Client: The target is a DUF1858 domain-containing protein from the Parcubacteria group: MKITRKTKLKEIINDEKLRTILEEFGFPCLFCPHMKSEIETLEIGYVCDNYGIDDKKLIKKLNE

The starting binder is an antibody Fv: VH: QVQLVQSGAEVKKPGSSVKVSCKASGGNFRTSIIHWVRQAPGQGLEWMGGITIFLGKTDYNQRFKGRVTITADESTSTAYMELSSLRSEDTAVYYCARSLLRSRTGGPPDYWGQGTLVTVSS VL: DIVMTQTPLSLSVTPGQPASISCRSSQSLLSEFGVNLLHWYLQKPGQSPQLLIYFASNRASGVPDRFSGSGSGTDFTLKISRVEAEDVGVYYCMQAFELPLTFGQGTKLEIK

The two are predicted to dock like this:
Amino acid sequence: MKITRKTKLKEIINDEKLRTILEEFGFPCLFCPHMKSEIETLEIGYVCDNYGIDDKKLIKKLNE
Amino acid sequence: QVQLVQSGAEVKKPGSSVKVSCKASGGNFRTSIIHWVRQAPGQGLEWMGGITIFLGKTDYNQRFKGRVTITADESTSTAYMELSSLRSEDTAVYYCARSLLRSRTGGPPDYWGQGTLVTVSS
Amino acid sequence: DIVMTQTPLSLSVTPGQPASISCRSSQSLLSEFGVNLLHWYLQKPGQSPQLLIYFASNRASGVPDRFSGSGSGTDFTLKISRVEAEDVGVYYCMQAFELPLTFGQGTKLEIK
């Protein structure tokens, strides 16, 4: 699947490889009770913008 | 270094409200959860709720049933907790505490404010 | 809500002797990533709580190595290998597995 800024976290969070990449880039805890309902709607780009993460580098890495 | 500084002690009448502030410095406020925990005299710790800053999302302990309102102001790195309809049993020390929303499982509440004594008396 | 039960509730220890505090949760605190979402705090007299142990077994920064945590699932233990006078206060376990976050009742440690 092609990953973009609009890809929702729920679509990729169960893939261990992709999850590890998100963590390496400094994504927030995705399985904490505080995030439980949010992974259904949060988009990669939105998280990157709020966490100051380079979305272009991240998305390139996620699609390799 | 991370530091949380709370507003000063307050004396309140039953039925009124109190709003306690918690100013954070030396850390990353946006990637934090700010928790509010209270401790009645001689008793244990009770989690009241928290705010996940980057989401603006609040979570409350149902025990307080809409009496607690937690907010944050990112421009001042300050969180607030307001408790309404005060009763004498709300007399307690109110703490703020920070946890990071980073890594796989998140971090513990690791830095705590100095506490704010709220006394509710007639 | 997850109920956290500490034993004993009070502990009197001769300086230099070991101490052990138990914390039991009403359900497993083991996450799907193999991490126990259980933390230990010390509240010294007149002070805010301070983090001692996180994720059941990791010492927080600046915590002496005489403090250790162990356990998994529903049963957790905090040990102090040699109690010092500065260790007096109330010890709390706390679960971060689900909301609301909940604490044990506390264990008061005194020097005799």

What does the site look like?

Consultant: The heavy chain (HC) covers target His34, Met35, Tyr46, Asn50 and Tyr51, and its CDR3 reaches Glu23 and the loop around Cys29. The light chain (LC) meets target Arg19, Phe31, Pro33 and His34. Numbering is sequential along each chain, and residues without HC or LC belong to the target. All structures and outcomes here are predicted, not measured.

Client: What does HC I33L+T52I+G107R with LC A96D do?

Consultant: Computed binding goes up, and this mutant becomes the template. HC Ile52 rests against His34 and Met35, where threonine only grazes His34. HC Arg107 adds contact with Cys29 and Cys32, HC Leu33 stays on His34, and LC Asp96 remains peripheral. HC Lys57 gains a hydrogen bond to the His34 backbone, while HC Leu101 loses one to Tyr51. Fuller packing may explain the gain, but no mutation is isolated.

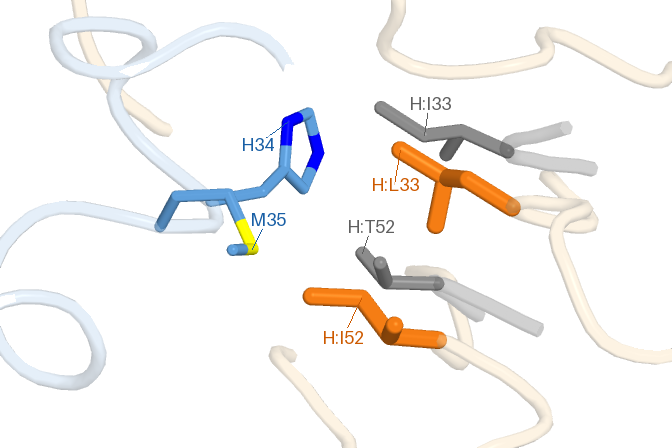
HC T52I+I33L beside target His34 and Met35, with old side chains gray, new ones orange and target residues blue. In every panel, a dashed line is a polar contact in that particular model; the discussion ignores those that don't recur across predictions.

Client: How about HC F54Y+R104K with LC L99F?

Consultant: It is inferior by the score. Both new rings keep their predecessors' partners, but HC Lys104 loses arginine's salt bridge to Glu23, perhaps through shorter reach. The HC Lys57 hydrogen bond also goes, and new ones from HC Ser103 to Phe27 apparently do not compensate.

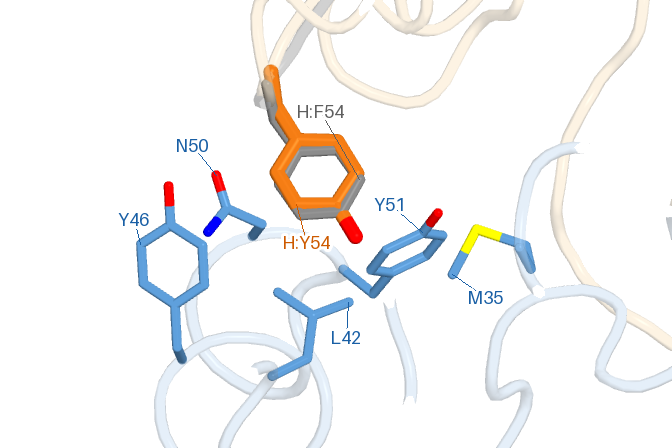
HC F54Y near target Tyr46, Asn50 and Tyr51.

Client: And HC T31W+S103Y with LC L99H?

Consultant: Computed binding goes down sharply, and no reliable complex emerges, so explanations can only draw on the template. There, HC Thr31 lies against Tyr51 and HC Ser103 skims the Cys29 loop, where large rings may not fit. LC His99 would also bring polarity to leucine's contact with Pro33 and His34.

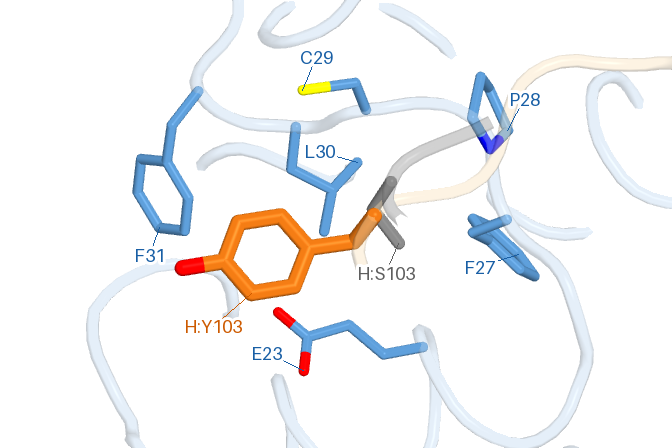
HC S103Y beside target Glu23 and the loop from Phe27 to Phe31.

Client: What happens with HC N28Y+T31R, in CDR1?

Consultant: The pair is computed to be unfavorable. HC Arg31 keeps the Tyr51 contact and adds a hydrogen bond to its backbone, but HC Arg102 comes off that tyrosine, and HC Tyr28 gives up a faint touch on Asn50. The new bond may not repay the lost packing.

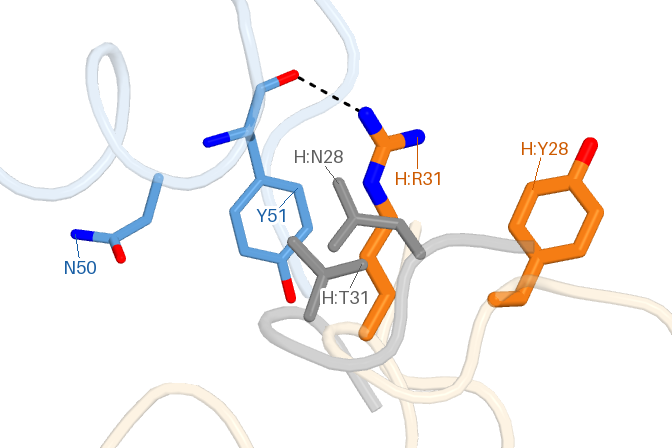
HC T31R+N28Y with target Asn50 and Tyr51.

Client: What of HC L33K+F54V+R107V?

Consultant: This mutant is far inferior by the score and cannot be placed with confidence. In the template, HC Leu33 meets His34, HC Phe54 lies against Tyr46, Asn50 and Tyr51, and HC Arg107 covers Cys29 and Cys32. Lysine may bury a charge, while the short valines probably leave gaps.

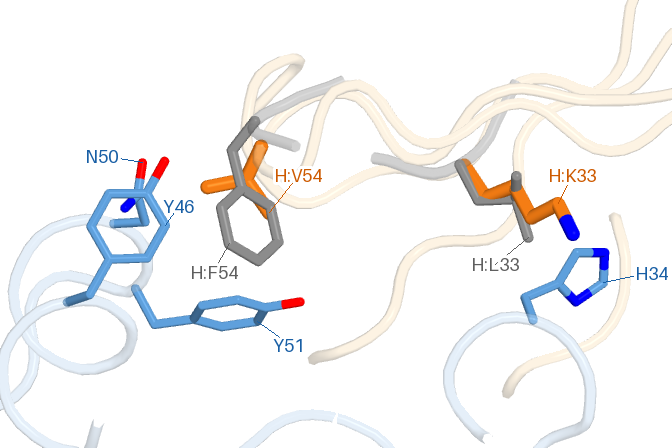
HC F54V+L33K laid onto the template's pose, near target His34, Tyr46, Asn50 and Tyr51.

Client: How does HC F54R+S103N fare?

Consultant: It is computed to be strongly unfavorable, with its docking uncertain. Arginine replaces a ring suited to the two target tyrosines with a flexible, charged chain. That is a plausible cost, though HC Asn103 could also disturb the approach to Cys29.

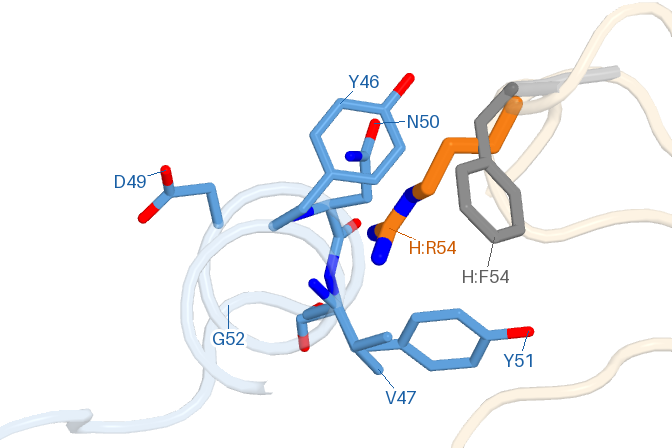
HC F54R laid onto the template's pose, among target Tyr46, Asp49, Asn50 and Tyr51.

Client: And HC L33V+I52T+L101S+S103T?

Consultant: Computed binding goes down steeply, leaving no trustworthy structure. Three mutations shrink nonpolar side chains around His34 and Met35, probably hollowing out the interface. The template's HC Leu101 also bonds to Cys29 backbone to backbone, which serine could preserve only if the loop holds its shape.

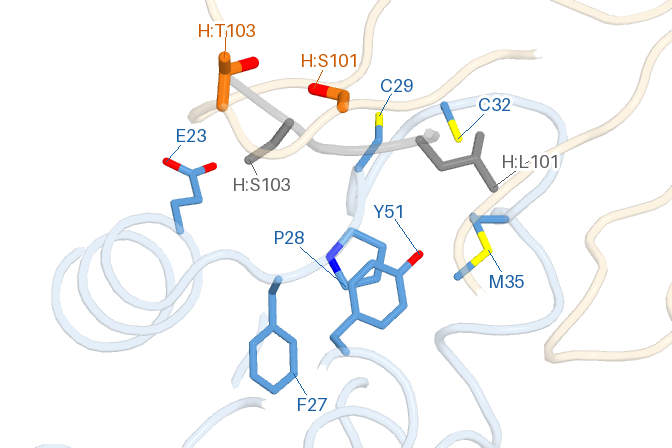
HC L101S+S103T laid onto the template's pose, by target Pro28, Cys29 and Met35.

Client: What does HC L33R+R102P give?

Consultant: A mutant far inferior by the score, without a dependable binding mode. The template's HC Arg102 lies on Tyr51 and hydrogen-bonds to the Gly26 backbone. Proline removes that reach and may bend CDR3, while HC Arg33 may crowd His34.

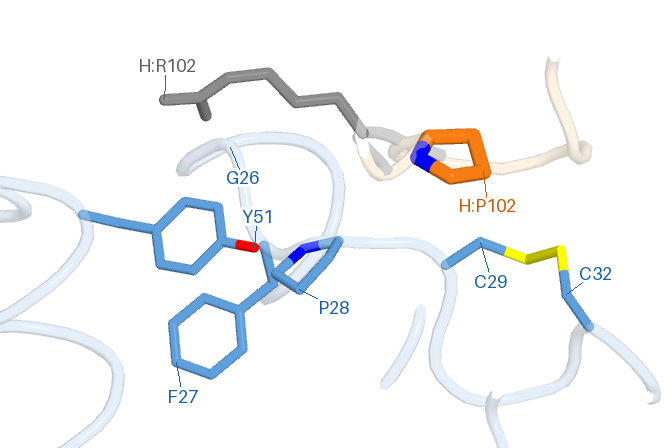
HC R102P near target Gly26, Pro28 and Tyr51.

Client: How about HC F54L+S103D?

Consultant: It is computed to be very unfavorable, and the complex is unresolved. Leucine stays hydrophobic but lacks a flat face for Tyr46 and Tyr51. HC Asp103 would put negative charge near Glu23, so either mutation could be responsible.

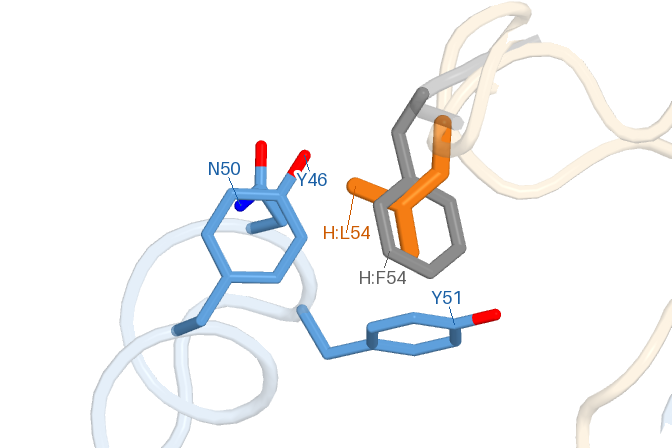
HC F54L facing target Tyr46, Asn50 and Tyr51.

Client: And HC L33V+H35D+L55F with LC E32G?

Consultant: Computed binding goes far down, with no credible placement. HC Leu55 normally fits among Met35, Glu38 and Leu42, where phenylalanine may be too bulky. The other HC mutations alter the surroundings of His34, and LC Gly32 removes a side chain that meets Phe31.

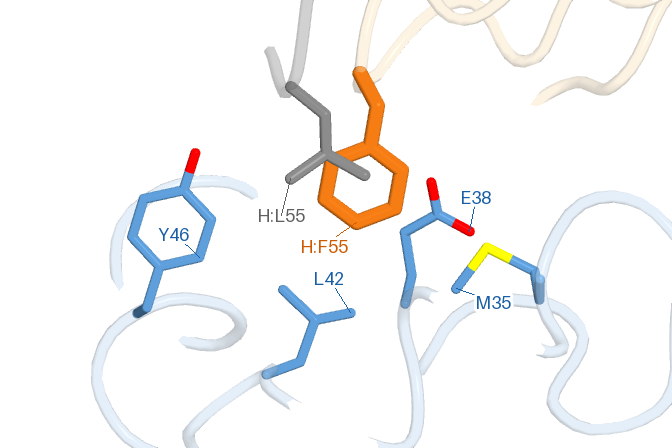
HC L55F among target Met35, Glu38, Leu42 and Tyr46.

Client: What about HC F54M with LC L99A?

Consultant: By the score it is greatly inferior, and its orientation is uncertain. Methionine gives up the ring against the target tyrosines, and alanine trims the leucine covering Pro33 and His34. Staying nonpolar seems insufficient without matching size and shape.

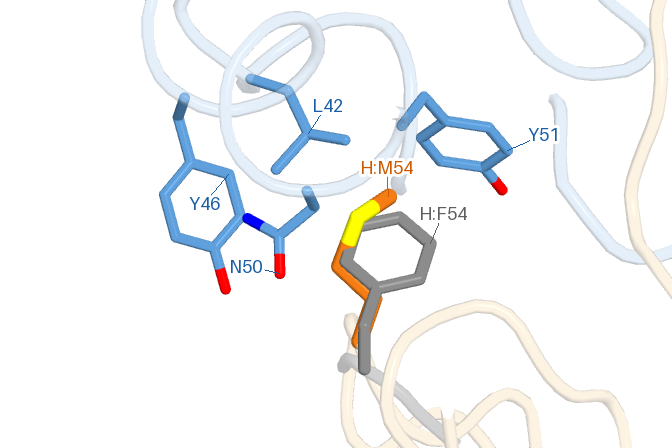
HC F54M beside target Leu42, Tyr46, Asn50 and Tyr51.

Client: What comes of HC L33Y+R107L with LC F33Q+D96L?

Consultant: The set is computed to be highly unfavorable, yielding no reliable complex. The template's LC Phe33 leans on Arg19 and Phe31, and glutamine would forfeit that aromatic contact. HC Tyr33 may also be too large beside His34, but the effects cannot be separated.

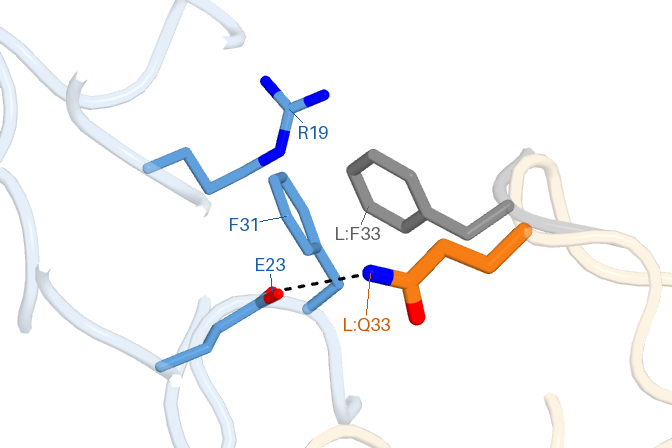
LC F33Q with target Arg19, Glu23 and Phe31.

Client: And HC R30K+L100E+T105L?

Consultant: This mutant is superior by the score and becomes the template. HC Lys30 hydrogen-bonds to Asn50, which arginine only brushes in the preceding template. HC Leu105 now grazes Cys29, Phe31 and Cys32, while HC Glu100 loses a marginal touch on Tyr51. HC Ser103 gains a backbone bond with Cys29, although LC Phe33 leaves Arg19. The added hydrogen bonds may account for the gain.

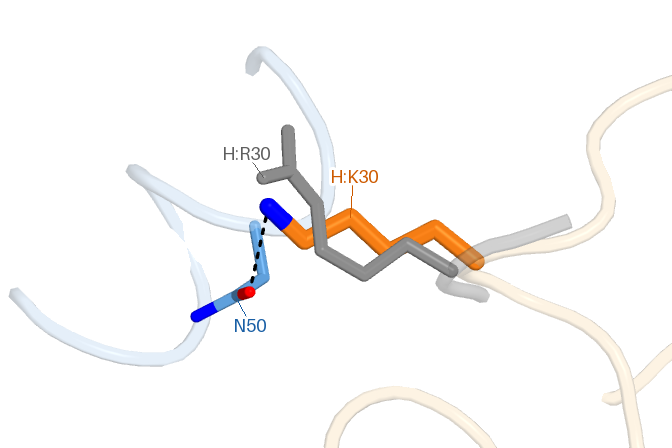
HC R30K next to target Asn50.

Client: How does LC E32K+E98L+L99I do?

Consultant: Computed binding goes down markedly. LC Lys32 sits more fully on Phe31, LC Leu98 still only skims Pro33, and LC Ile99 keeps Pro33 and His34, so local contacts do not explain the drop. Elsewhere, HC Ile52 and HC Leu55 both lose Met35, which may matter more.

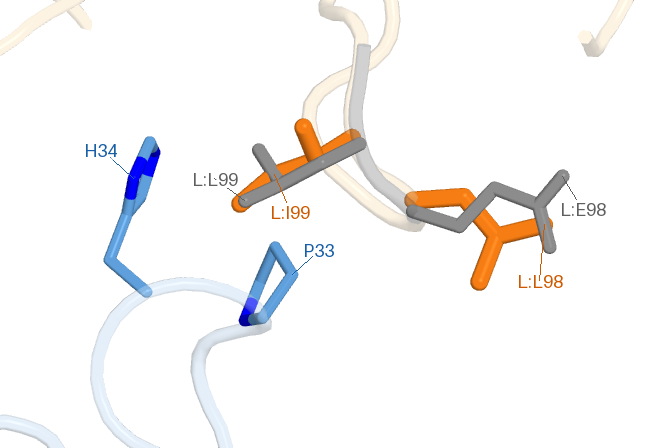
LC L99I+E98L by target Pro33 and His34.

Client: What about HC S32I with LC D96A?

Consultant: The pair is computed to be favorable and is carried forward, restoring the original LC Ala96. HC position 32 has no stable target contact either way, and LC position 96 still just grazes Pro33. The benefit may be indirect: HC Arg104 gains a backbone bond with Phe31, and LC Leu101 settles against His34.

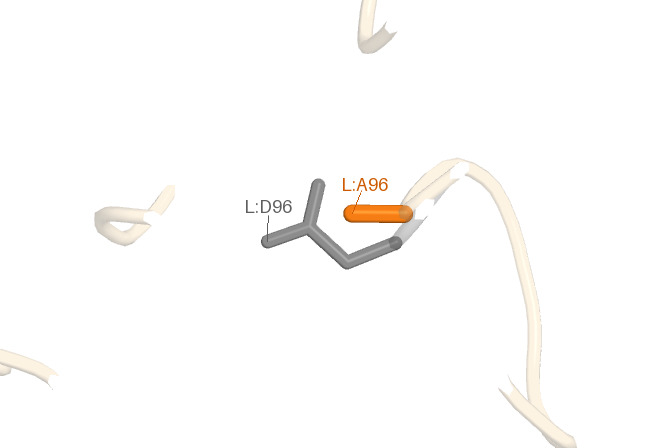
LC D96A, with no target residue near enough to draw.

Client: And HC S103R+R104E with LC L99K?

Consultant: It is far inferior by the score, with no convincing complex. HC Glu104 would turn the Glu23 salt bridge into repulsion, and LC Lys99 would put charge against Pro33. HC Arg103 might also disrupt serine's backbone pairing with Cys29.

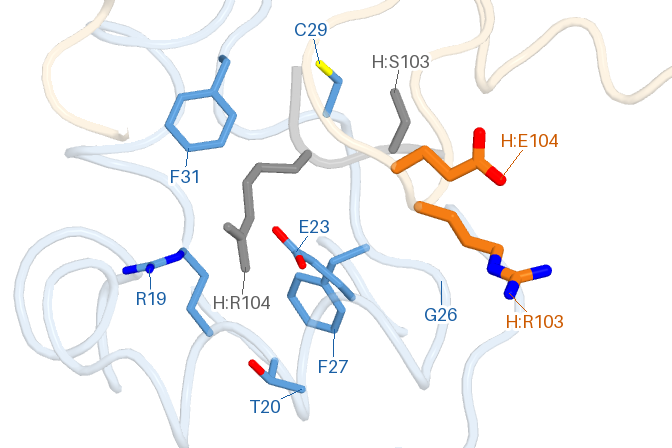
HC S103R+R104E near target Arg19, Glu23, Cys29 and Phe31.

Client: Which design is best overall?

Consultant: The template carrying HC R30K+S32I+I33L+T52I+L100E+T105L+G107R and the original LC. It is far superior to the start by the score, and its interface is confidently predicted: VH: QVQLVQSGAEVKKPGSSVKVSCKASGGNFKTILIHWVRQAPGQGLEWMGGIIIFLGKTDYNQRFKGRVTITADESTSTAYMELSSLRSEDTAVYYCARSELRSRLGRPPDYWGQGTLVTVSS VL: DIVMTQTPLSLSVTPGQPASISCRSSQSLLSEFGVNLLHWYLQKPGQSPQLLIYFASNRASGVPDRFSGSGSGTDFTLKISRVEAEDVGVYYCMQAFELPLTFGQGTKLEIK

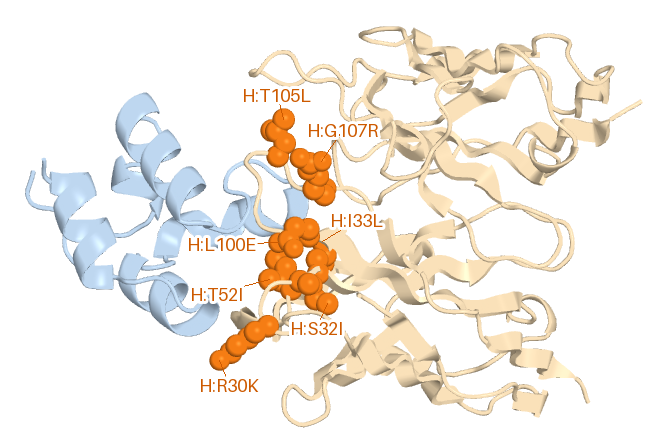
The final complex, with the target pale blue, the binder pale orange and side chains differing from the start as orange spheres.

Client: So what does this target want from a binder?

Consultant: The predictions favor a closely fitted nonpolar center: HC Leu33, HC Ile52 and HC Leu55 around His34 and Met35, HC Leu101 on Pro28, and LC Leu99 on Pro33 and His34. Rings flank it, with HC Phe54 against Tyr46 and Tyr51 and LC Phe33 against Phe31. The favored polar links are HC Lys30 to Asn50, HC Lys57 and HC Arg102 to target backbone, HC Arg104 to Glu23, and HC CDR3 backbone bonds to Cys29 and Phe31.

They disfavor shrinking or charging the center, replacing HC Phe54 or HC Arg104, and enlarging HC Ser103. Since every mutant combines mutations, these preferences for individual positions remain inferences.